# Redesigning a minibinder for a Bacillota lantibiotic biosynthesis protein

The target was a lantibiotic biosynthesis protein from Bacillota.

Target sequence: MWTSKHIFIHDYKLVDVFLQENLLPLINRCALDKWFFIRYWQGGPHIRLRYKIKELQVKHDFEKELEDTLRDFQLEYQNEKFSEVSYDDRVVQLEGVKDLKVYPNFSIQDILYVPEVARYGGEEAVSFSEELFSYSSELASYVIQEIAWPKRYIIAFDVMFYSYKMAEKLGIAPAREVFFSNYNQVWSSFKDREELSKIQGLLQTRLEQLENKESIPKVYKKYFESMENNLKLIMEHQNVYTKETMYYILISHIHMLNNRLGLSPQNEYLLSRVFLKKGDYSNEVMGL

Starting binder: DDEILEIFLKIIENLKSEEDIEILIEFLIKLLEKKKNGDGGGDDGLSYAQFFKLLPELQKKFPNSEAVSKFAFKLFSPSKQ

Here is the predicted structure of the unmutated complex.
């Protein structure tokens, strides 16, 4: 059974600092049996941490060290000015009616993990997605701790590209334009500005590089091996298999890696849009 | 089932105004929320696969519609793991 902690830090930049300098290094030292995390907004900016620890003493020691680690972080940053928690109106409206309770800053809450069984293909299939959540969290943990922030855009872009290639390999991809057009449409309410055109230009160059590569970089191999294995198991154990339901599951995994990396809805709009321009995947020569 | 999908595809084909799109989208979102909540017993109306078949047709006809963007977001319904 998953143990679940919600860790509230009322500043998104400090959430990333806590992950990078405190939480993820602690997790690396504690050798949890299984774990995953996400970032979330409802109730105040927070980390959702899910884990399994079989031995009760190891669980107690981890949870004590987690409390101590957050306390030390609080002491370091308690003099920072924290704005009153407010929610992006677009997110509130799009997500629907929400409980607007705000949890205390620098607190850990025991809020249950509720598996999204229907989203991930049913009671039997959801466990294979949970396995992939763990590999996604390991990849994100490495990137957060070892890679400079600007390169996170490149990592996210690469993962989106290779996720499409995986979908192609498994026979569950729609045409590339449809795959990314649907994804881009999800985030099109968050289109803010065109001043990000410099990043788009860099990503167009990256797309050309990726199209010319013959093998997936080593950093992504463990994640994509897990994706292939677990998507195949989902296809075998899903209550009602269709290509469209597999697409829905896959884009959920793409989004959640971007979430783990700290990318915004605006970033997801930007990244997915790059695949829609002159980026015909069919090896068409590009005069970029 | 497929008959219901075909009816919606024909409605989309014949839409002429942005007000009509907004009305259709509100109806589709209500069906989707009912399905996600399990209120309808699970088998009436559209399947998730059929909802995903409607999205490209809406995008093709109305590529800049904010209502279509809202439908796409609601259909995807970002994971809360």
């Amino acid at each position: 059974m998953w143990t679940s902690k919600h860790i509230f830090i009322h500043d998104y930049k400090l959430v990333d600092v806590f992950l990078q300098e405190n939480l993820l290094p602690l997790i690396n030292r504690c050798a949890l049996d299984k774990w995953f995390f996400i970032r979330y907004w409802q109730g105040g900016p927070h980390i959702r941490l899910r884990y399994k620890i079989k031995e009760l003493q190891v669980k107690h020691d981890f949870e004590k060290e987690l409390e101590d680690t957050l306390r030390d972080f609080q002491l370091e940053y308690q003099n920072e000015k924290f704005s009153e928690v407010s929610y992006d109106d677009r997110v509130v409206q799009l997500e629907g009616v929400k409980d607007l309770k705000v949890y205390p800053n620098f607190s850990i809450q025991d809020i249950l993990y509720v598996p999204e069984v229907a989203r991930y293909g049913g009671e039997e299939a959801v466990s294979f997605s949970e396995e992939l959540f763990s590999y996604s969290s390991e990849l994100a943990s490495y990137v957060i701790q070892e890679i400079a922030w600007p390169k996170r855009y490149i990592i996210a872009f690469d993962v989106m590209f290779y996720s499409y290639k995986m979908a192609e390999k498994l026979g569950i991809a729609p045409a590339r334009e449809v795959f990314f057009s649907n994804y881009n449409q999800v985030w099109s309410s968050f289109k803010d500005r065109e001043e990000l055109s410099k990043i788009q230009g860099l990503l167009q160059t990256r797309l050309e590089q990726l199209e010319n590569k013959e093998s997936i970089p080593k950093v992504y191999k463990k994640y994509f091996e897990s994706m292939e294995n677990n998507l195949k198991l989902i296809m075998e154990h899903q209550n009602v298999y269709t290509k469209e339901t597999m697409y829905y599951i896959l884009i959920s995994h793409i989004h959640m890696l971007n979430n783990r990396l700290g990318l915004s809805p605006q970033n997801e709009y930007l990244l997915s849009r790059v695949f829609l321009k002159k980026g015909d995947y069919s090896n068409e020569v590009m005069g970029l | 089932d497929d008959e219901i999908l075909e009816i919606f595809l024909k409605i989309i084909e014949n839409l002429k105004s942005e007000e009509d799109i907004e009305i259709l989208i509100e109806f589709l979102i209500k069906l989707l929320e009912k399905k996600k909540n399990g209120d309808g017993g699970g088998d009436d109306g559209l399947s998730y696969a059929q909802f995903f078949k409607l999205l490209p047709e809406l995008q093709k006809k109305f590529p800049n519609s904010e209502a279509v963007s809202k439908f796409a977001f609601k259909l995807f319904s970002p994971s809360k793991q």

All structures and outcomes here were computed, not measured.

## Round 1: Q59L, K70Q, L75S and F76T

Together, Q59L, K70Q, L75S and F76T were predicted to reduce affinity sharply. In the starting binder, Gln59 lay against target Gln185, Lys70 rested on target Leu94, and Leu75 grazed target Tyr248. Binder Phe76 nestled among the target's Val186, Trp187, Ile251, Ser252 and His255. Small, polar threonine may have suited that largely hydrophobic site poorly, but the variant could not be placed reliably, and no substitution could be singled out.

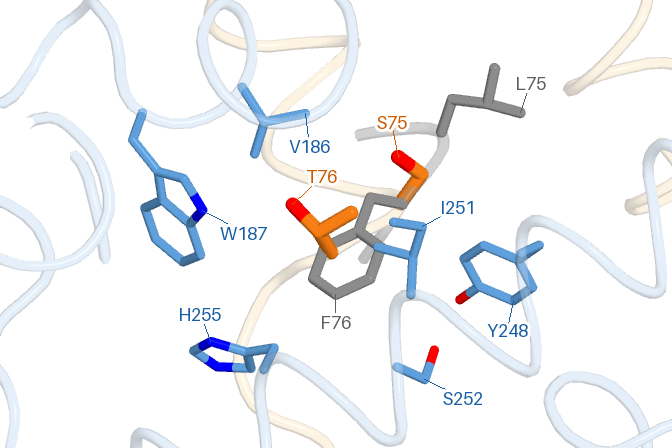
F76T and L75S near target Val186, Trp187, Tyr248 and Ile251, with old side chains gray, new ones orange and target residues blue. These views use one predicted model apiece and draw its polar contacts as dashes; the text counts only contacts that most of the models share.

## Round 2: N14K and F76I

With N14K and F76I, predicted binding was weaker than that of the baseline, the best design so far. Binder position 14, in helix 1, made no lasting contact either way. Ile76 kept most of phenylalanine's packing but lost target Ser252 and the backbone hydrogen bonds to target Arg119 and Tyr248. The binder also shifted, and its Ser79 let go of target Glu116. These losses may explain the decline, though neither substitution was tested alone.

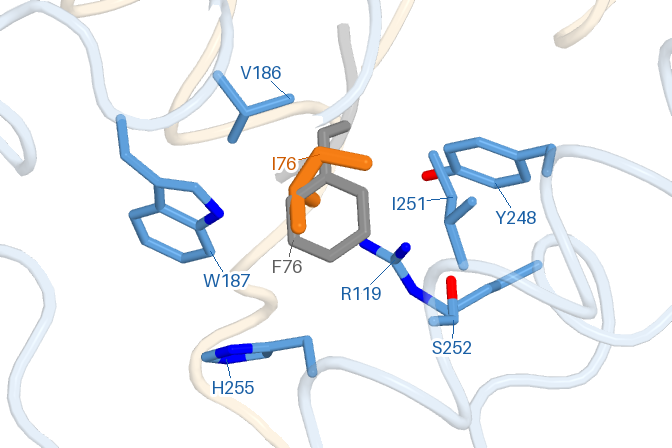
F76I among target Arg119, Val186, Trp187, Ile251 and His255.

## Round 3: P56N and F73Y

By the model's reckoning, P56N and F73Y made a stronger binder, which became the baseline. In the binder's helix 3, Asn56 hydrogen-bonded to target Asn182, which proline had only brushed. In helix 4, Tyr73 preserved phenylalanine's packing against target Leu94, Glu95, Trp187 and Phe190, while adding a hydrogen bond to Glu95. Either new bond could have helped, as could removing a proline from a helix.

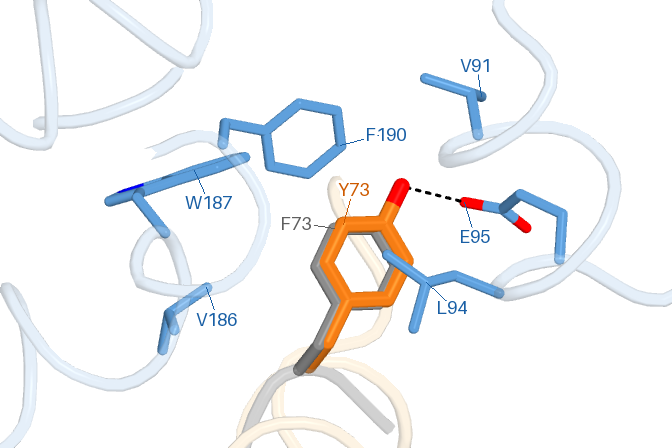
F73Y beside target Leu94, Glu95, Trp187 and Phe190.

## Round 4: K74Q

K74Q was predicted to be roughly neutral for affinity and was not kept. Binder Lys74 had both leaned on target Leu94 and hydrogen-bonded to its backbone. Glutamine kept only the bond, suggesting that lysine's charge and extra packing mattered little here.

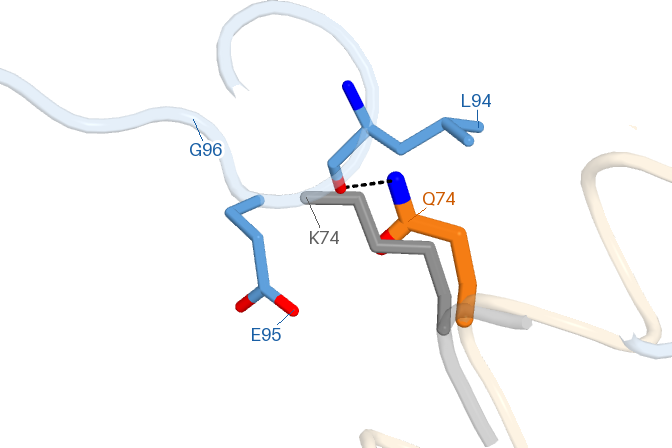
K74Q next to target Leu94, Glu95 and Gly96.

## Round 5: S79Q

The S79Q variant's computed binding was stronger than the baseline's, and it was carried forward. In the binder's C-terminal tail, glutamine retained serine's hydrogen bond to target Tyr120 and its packing on Arg119 and Met256. It gave up a bond to target Glu116 but reached Ser252.

Farther away, binder Lys53 gained a salt bridge to target Glu244, while binder Asn56 lost its bond to Asn182. The benefit may have come from the longer side chain's fit, these wider adjustments, or both.

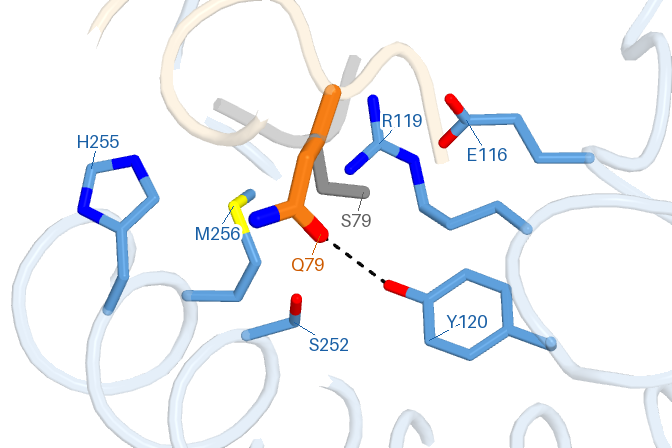
S79Q with target Glu116, Arg119, Tyr120, Ser252 and Met256.

## Round 6: F52G, K53M, F62Y and S77L

The model rated the combination of F52G, K53M, F62Y and S77L a far weaker binder. In the baseline, binder Phe52 covered target Thr245 and Tyr248, Lys53 paired with target Glu244, the backbone of Phe62 bonded to target Gln185, and Ser77 skimmed target His255. Glycine removed a ring and can destabilize a helix, while methionine cannot form a salt bridge. With no dependable structure for the variant, these remained only possible causes.

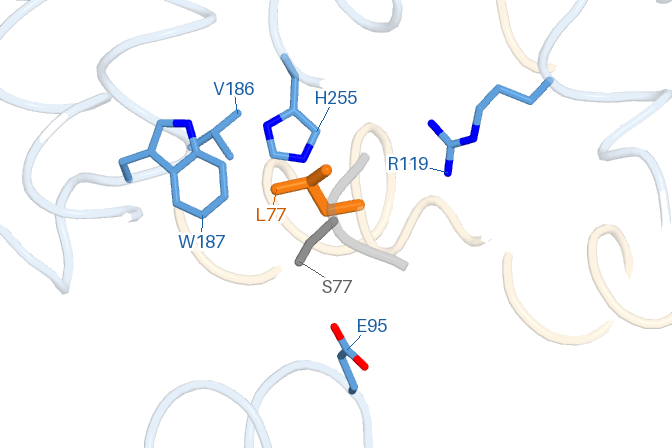
S77L near target Arg119, Trp187 and His255.

## Round 7: K36R and Y48F

K36R with Y48F brought a large predicted loss of affinity. Binder Arg36, in helix 2, stayed near the like-charged target Arg119, as lysine had, and added a hydrogen bond to target Tyr248. Binder Phe48 kept tyrosine's contact with target Ala118 but lost Arg119. The salt bridge from binder Lys53 to target Glu244 also disappeared. Since new hydrogen bonds formed elsewhere, the contacts did not readily explain so large a drop.

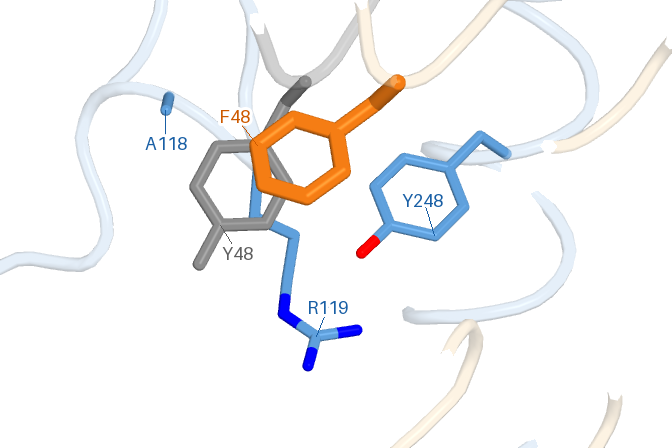
Y48F beside target Ala118, Arg119 and Tyr248.

## Round 8: N56W

For N56W, modelled binding was stronger than the baseline's, and the variant took its place. By now, binder Asn56 was simply resting on target Glu244. Tryptophan kept that contact, extended to target Pro174, Tyr247 and Tyr248, and gained a backbone hydrogen bond to Tyr248. Its broad ring probably covered proline and tyrosine surfaces that asparagine was too small to reach.

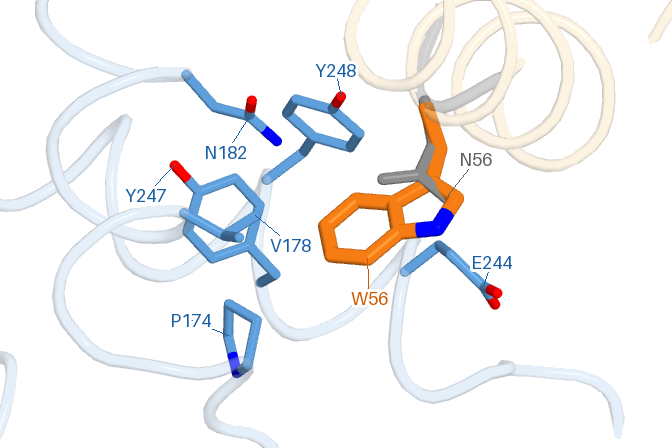
N56W among target Pro174, Glu244, Tyr247 and Tyr248.

## Round 9: A49I and V68Y

A49I and V68Y gave a much weaker binder in the prediction. Neither larger side chain found a new partner: binder position 49 still only grazed target Thr245, and position 68 still lay against target Gln185. Binder Tyr48 lost its packing on target Arg119, as did binder Ser69 on Gln185. The extra bulk may have disturbed the fit, though these modest changes left the size of the loss unexplained.

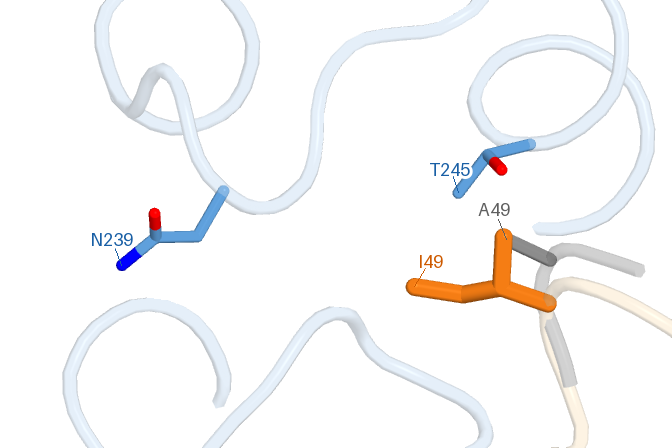
A49I near target Asn239 and Thr245.

## Round 10: F52Y, S69G, F76I and S77G

Combined, F52Y, S69G, F76I and S77G were predicted to enhance affinity, and all were carried forward. Binder Tyr52 kept its ring on target Thr245 and Tyr248 and added a hydrogen bond to the backbone of target Arg119. Gly69 gave up serine's bond and packing with target Gln185. Ile76 held on to target Val186 and Ile251 and picked up Tyr248, but lost the backbone bond to Arg119. Gly77 stopped packing on target Trp187 while retaining a backbone bond to His255.

F76I had been part of a losing pair in round 2, so either its effect depended on its surroundings or the accompanying substitutions drove the outcomes.

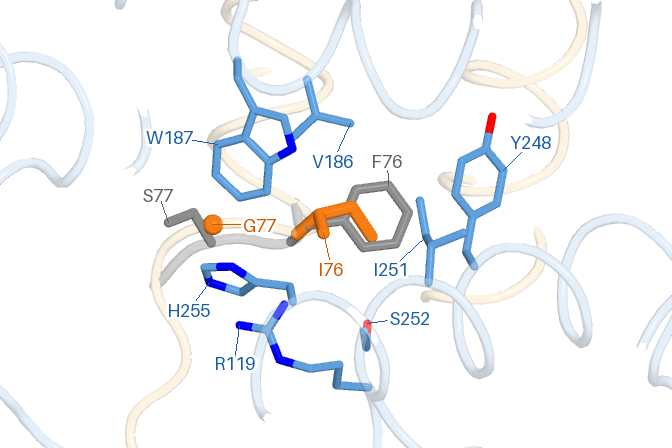
F76I and S77G with target Val186, Trp187, Tyr248, Ile251 and His255.

## Round 11: Y48W, A72K, L75I and P78A

With Y48W, A72K, L75I and P78A, computed binding fell far below the baseline's. Binder Trp48 still contacted target Ala118 and Arg119, and Ile75 kept its backbone bond to Arg119, but Ala78 lost the one proline had made. Lys72 extended beyond alanine's contact with target Val186 to hydrogen-bond with Asn182 and Gln185, while binder Gln59 lost its bonds to those same residues. Lysine may therefore have displaced an existing partner, although its role was not isolated.

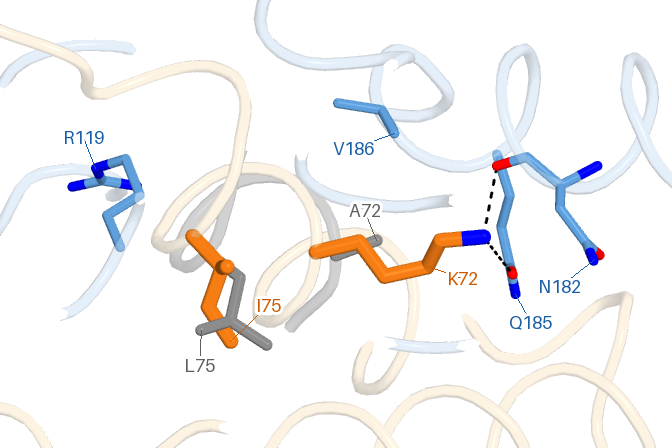
A72K and L75I near target Arg119, Asn182, Gln185 and Val186.

## Round 12: K36Q

The model judged K36Q about as good a binder as the baseline, which stayed in place. Glutamine removed the binder's positive charge near target Arg119 and made only glancing contact, while binder Lys74 lost its bond to the target's Leu94 backbone. The apparent repulsion had probably cost little.

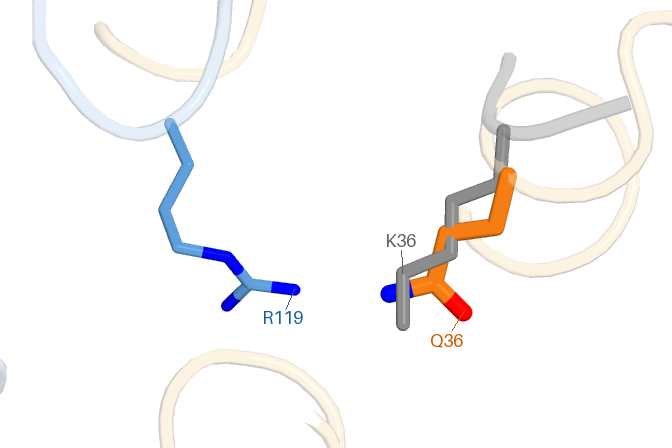
K36Q beside target Arg119.

## Round 13: Y52N

Y52N left predicted affinity about the same and was not adopted. Binder Asn52 still packed against target Thr245 and Tyr248, and exchanged tyrosine's hydrogen bond to the Arg119 backbone for one to Thr245. An aromatic ring thus seemed dispensable when a smaller side chain could both pack and bond.

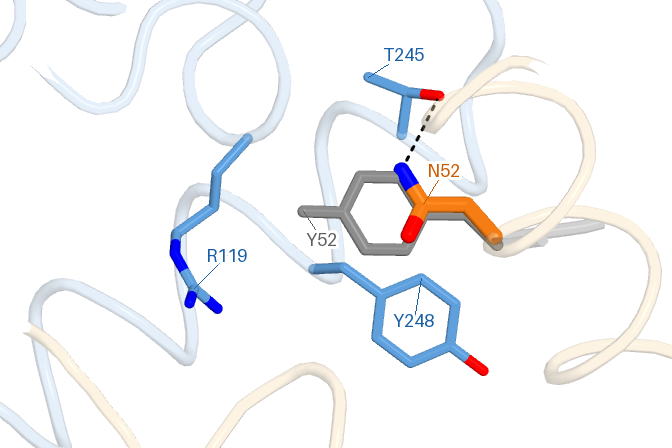
Y52N with target Arg119, Thr245 and Tyr248.

## Round 14: N64K

The N64K variant's modelled binding was on par with the baseline's, so it was set aside. From a binder loop, asparagine had only brushed target Gln185. Lysine also skimmed target Tyr281 and Glu284 but formed no salt bridge, consistent with a peripheral position.

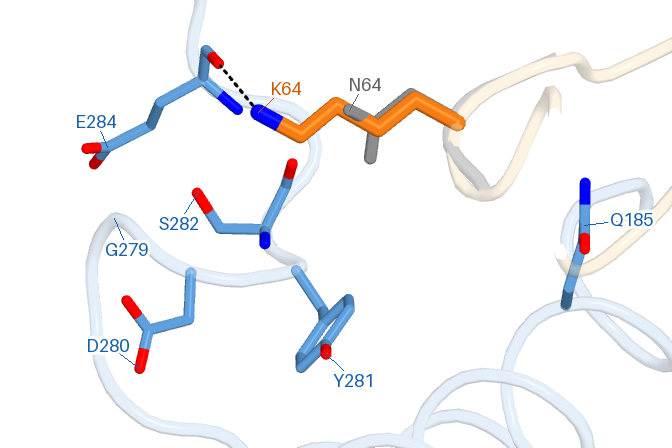
N64K near target Gln185, Tyr281 and Glu284.

## Round 15: G45S

By the model's estimate, G45S bound about as well as the baseline, and it was not retained. Neither glycine nor serine in this binder loop made steady contact with the target, which likely explains the lack of effect.

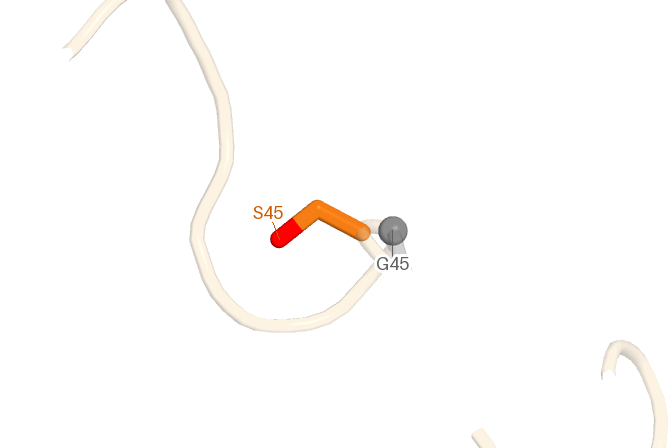
G45S, with no target residue close enough to be drawn.

## The final design and what the predictions favor

The best design came from round 10 and carried F52Y, P56W, S69G, F73Y, F76I, S77G and S79Q. It was predicted to bind far better than the starting design, with a confidently modelled interface.

Final binder: DDEILEIFLKIIENLKSEEDIEILIEFLIKLLEKKKNGDGGGDDGLSYAQFYKLLWELQKKFPNSEAVGKFAYKLIGPQKQ

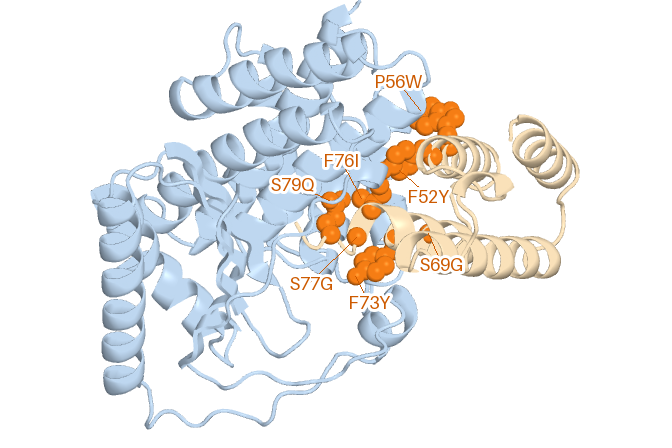
The final complex, with the target pale blue, the binder pale orange and side chains that differ from the start as orange spheres.

The predictions favored an interface carried by the binder's helices 3 and 4 and its tail. The clearest preferences, each tested alone, were tryptophan at binder position 56, spread across target Pro174, Tyr247 and Tyr248, and glutamine at 79, reaching target Tyr120 and Ser252. Binder Lys80 and Gln81, never varied, held the tail against target Arg48, Arg50 and Glu116 through backbone hydrogen bonds.

Evidence from grouped substitutions supported tyrosine at binder position 73, against target Leu94, Glu95, Trp187 and Phe190, and a hydrophobic residue at 76, against target Val186 and Ile251. Position 52 accepted tyrosine or asparagine, and Lys53 complemented target Glu244. Binder positions 36, 45, 64 and 74 tolerated polar replacements without predicted gain.

The predictions argued for caution over added bulk at binder positions 49, 68, 72 and 77, stripping the side chains at 52 or 76 down to glycine or threonine, and replacing Tyr48, though each was tested only in combination. New hydrogen bonds were not enough on their own: some of the weakest predicted binders gained them while losing established contacts.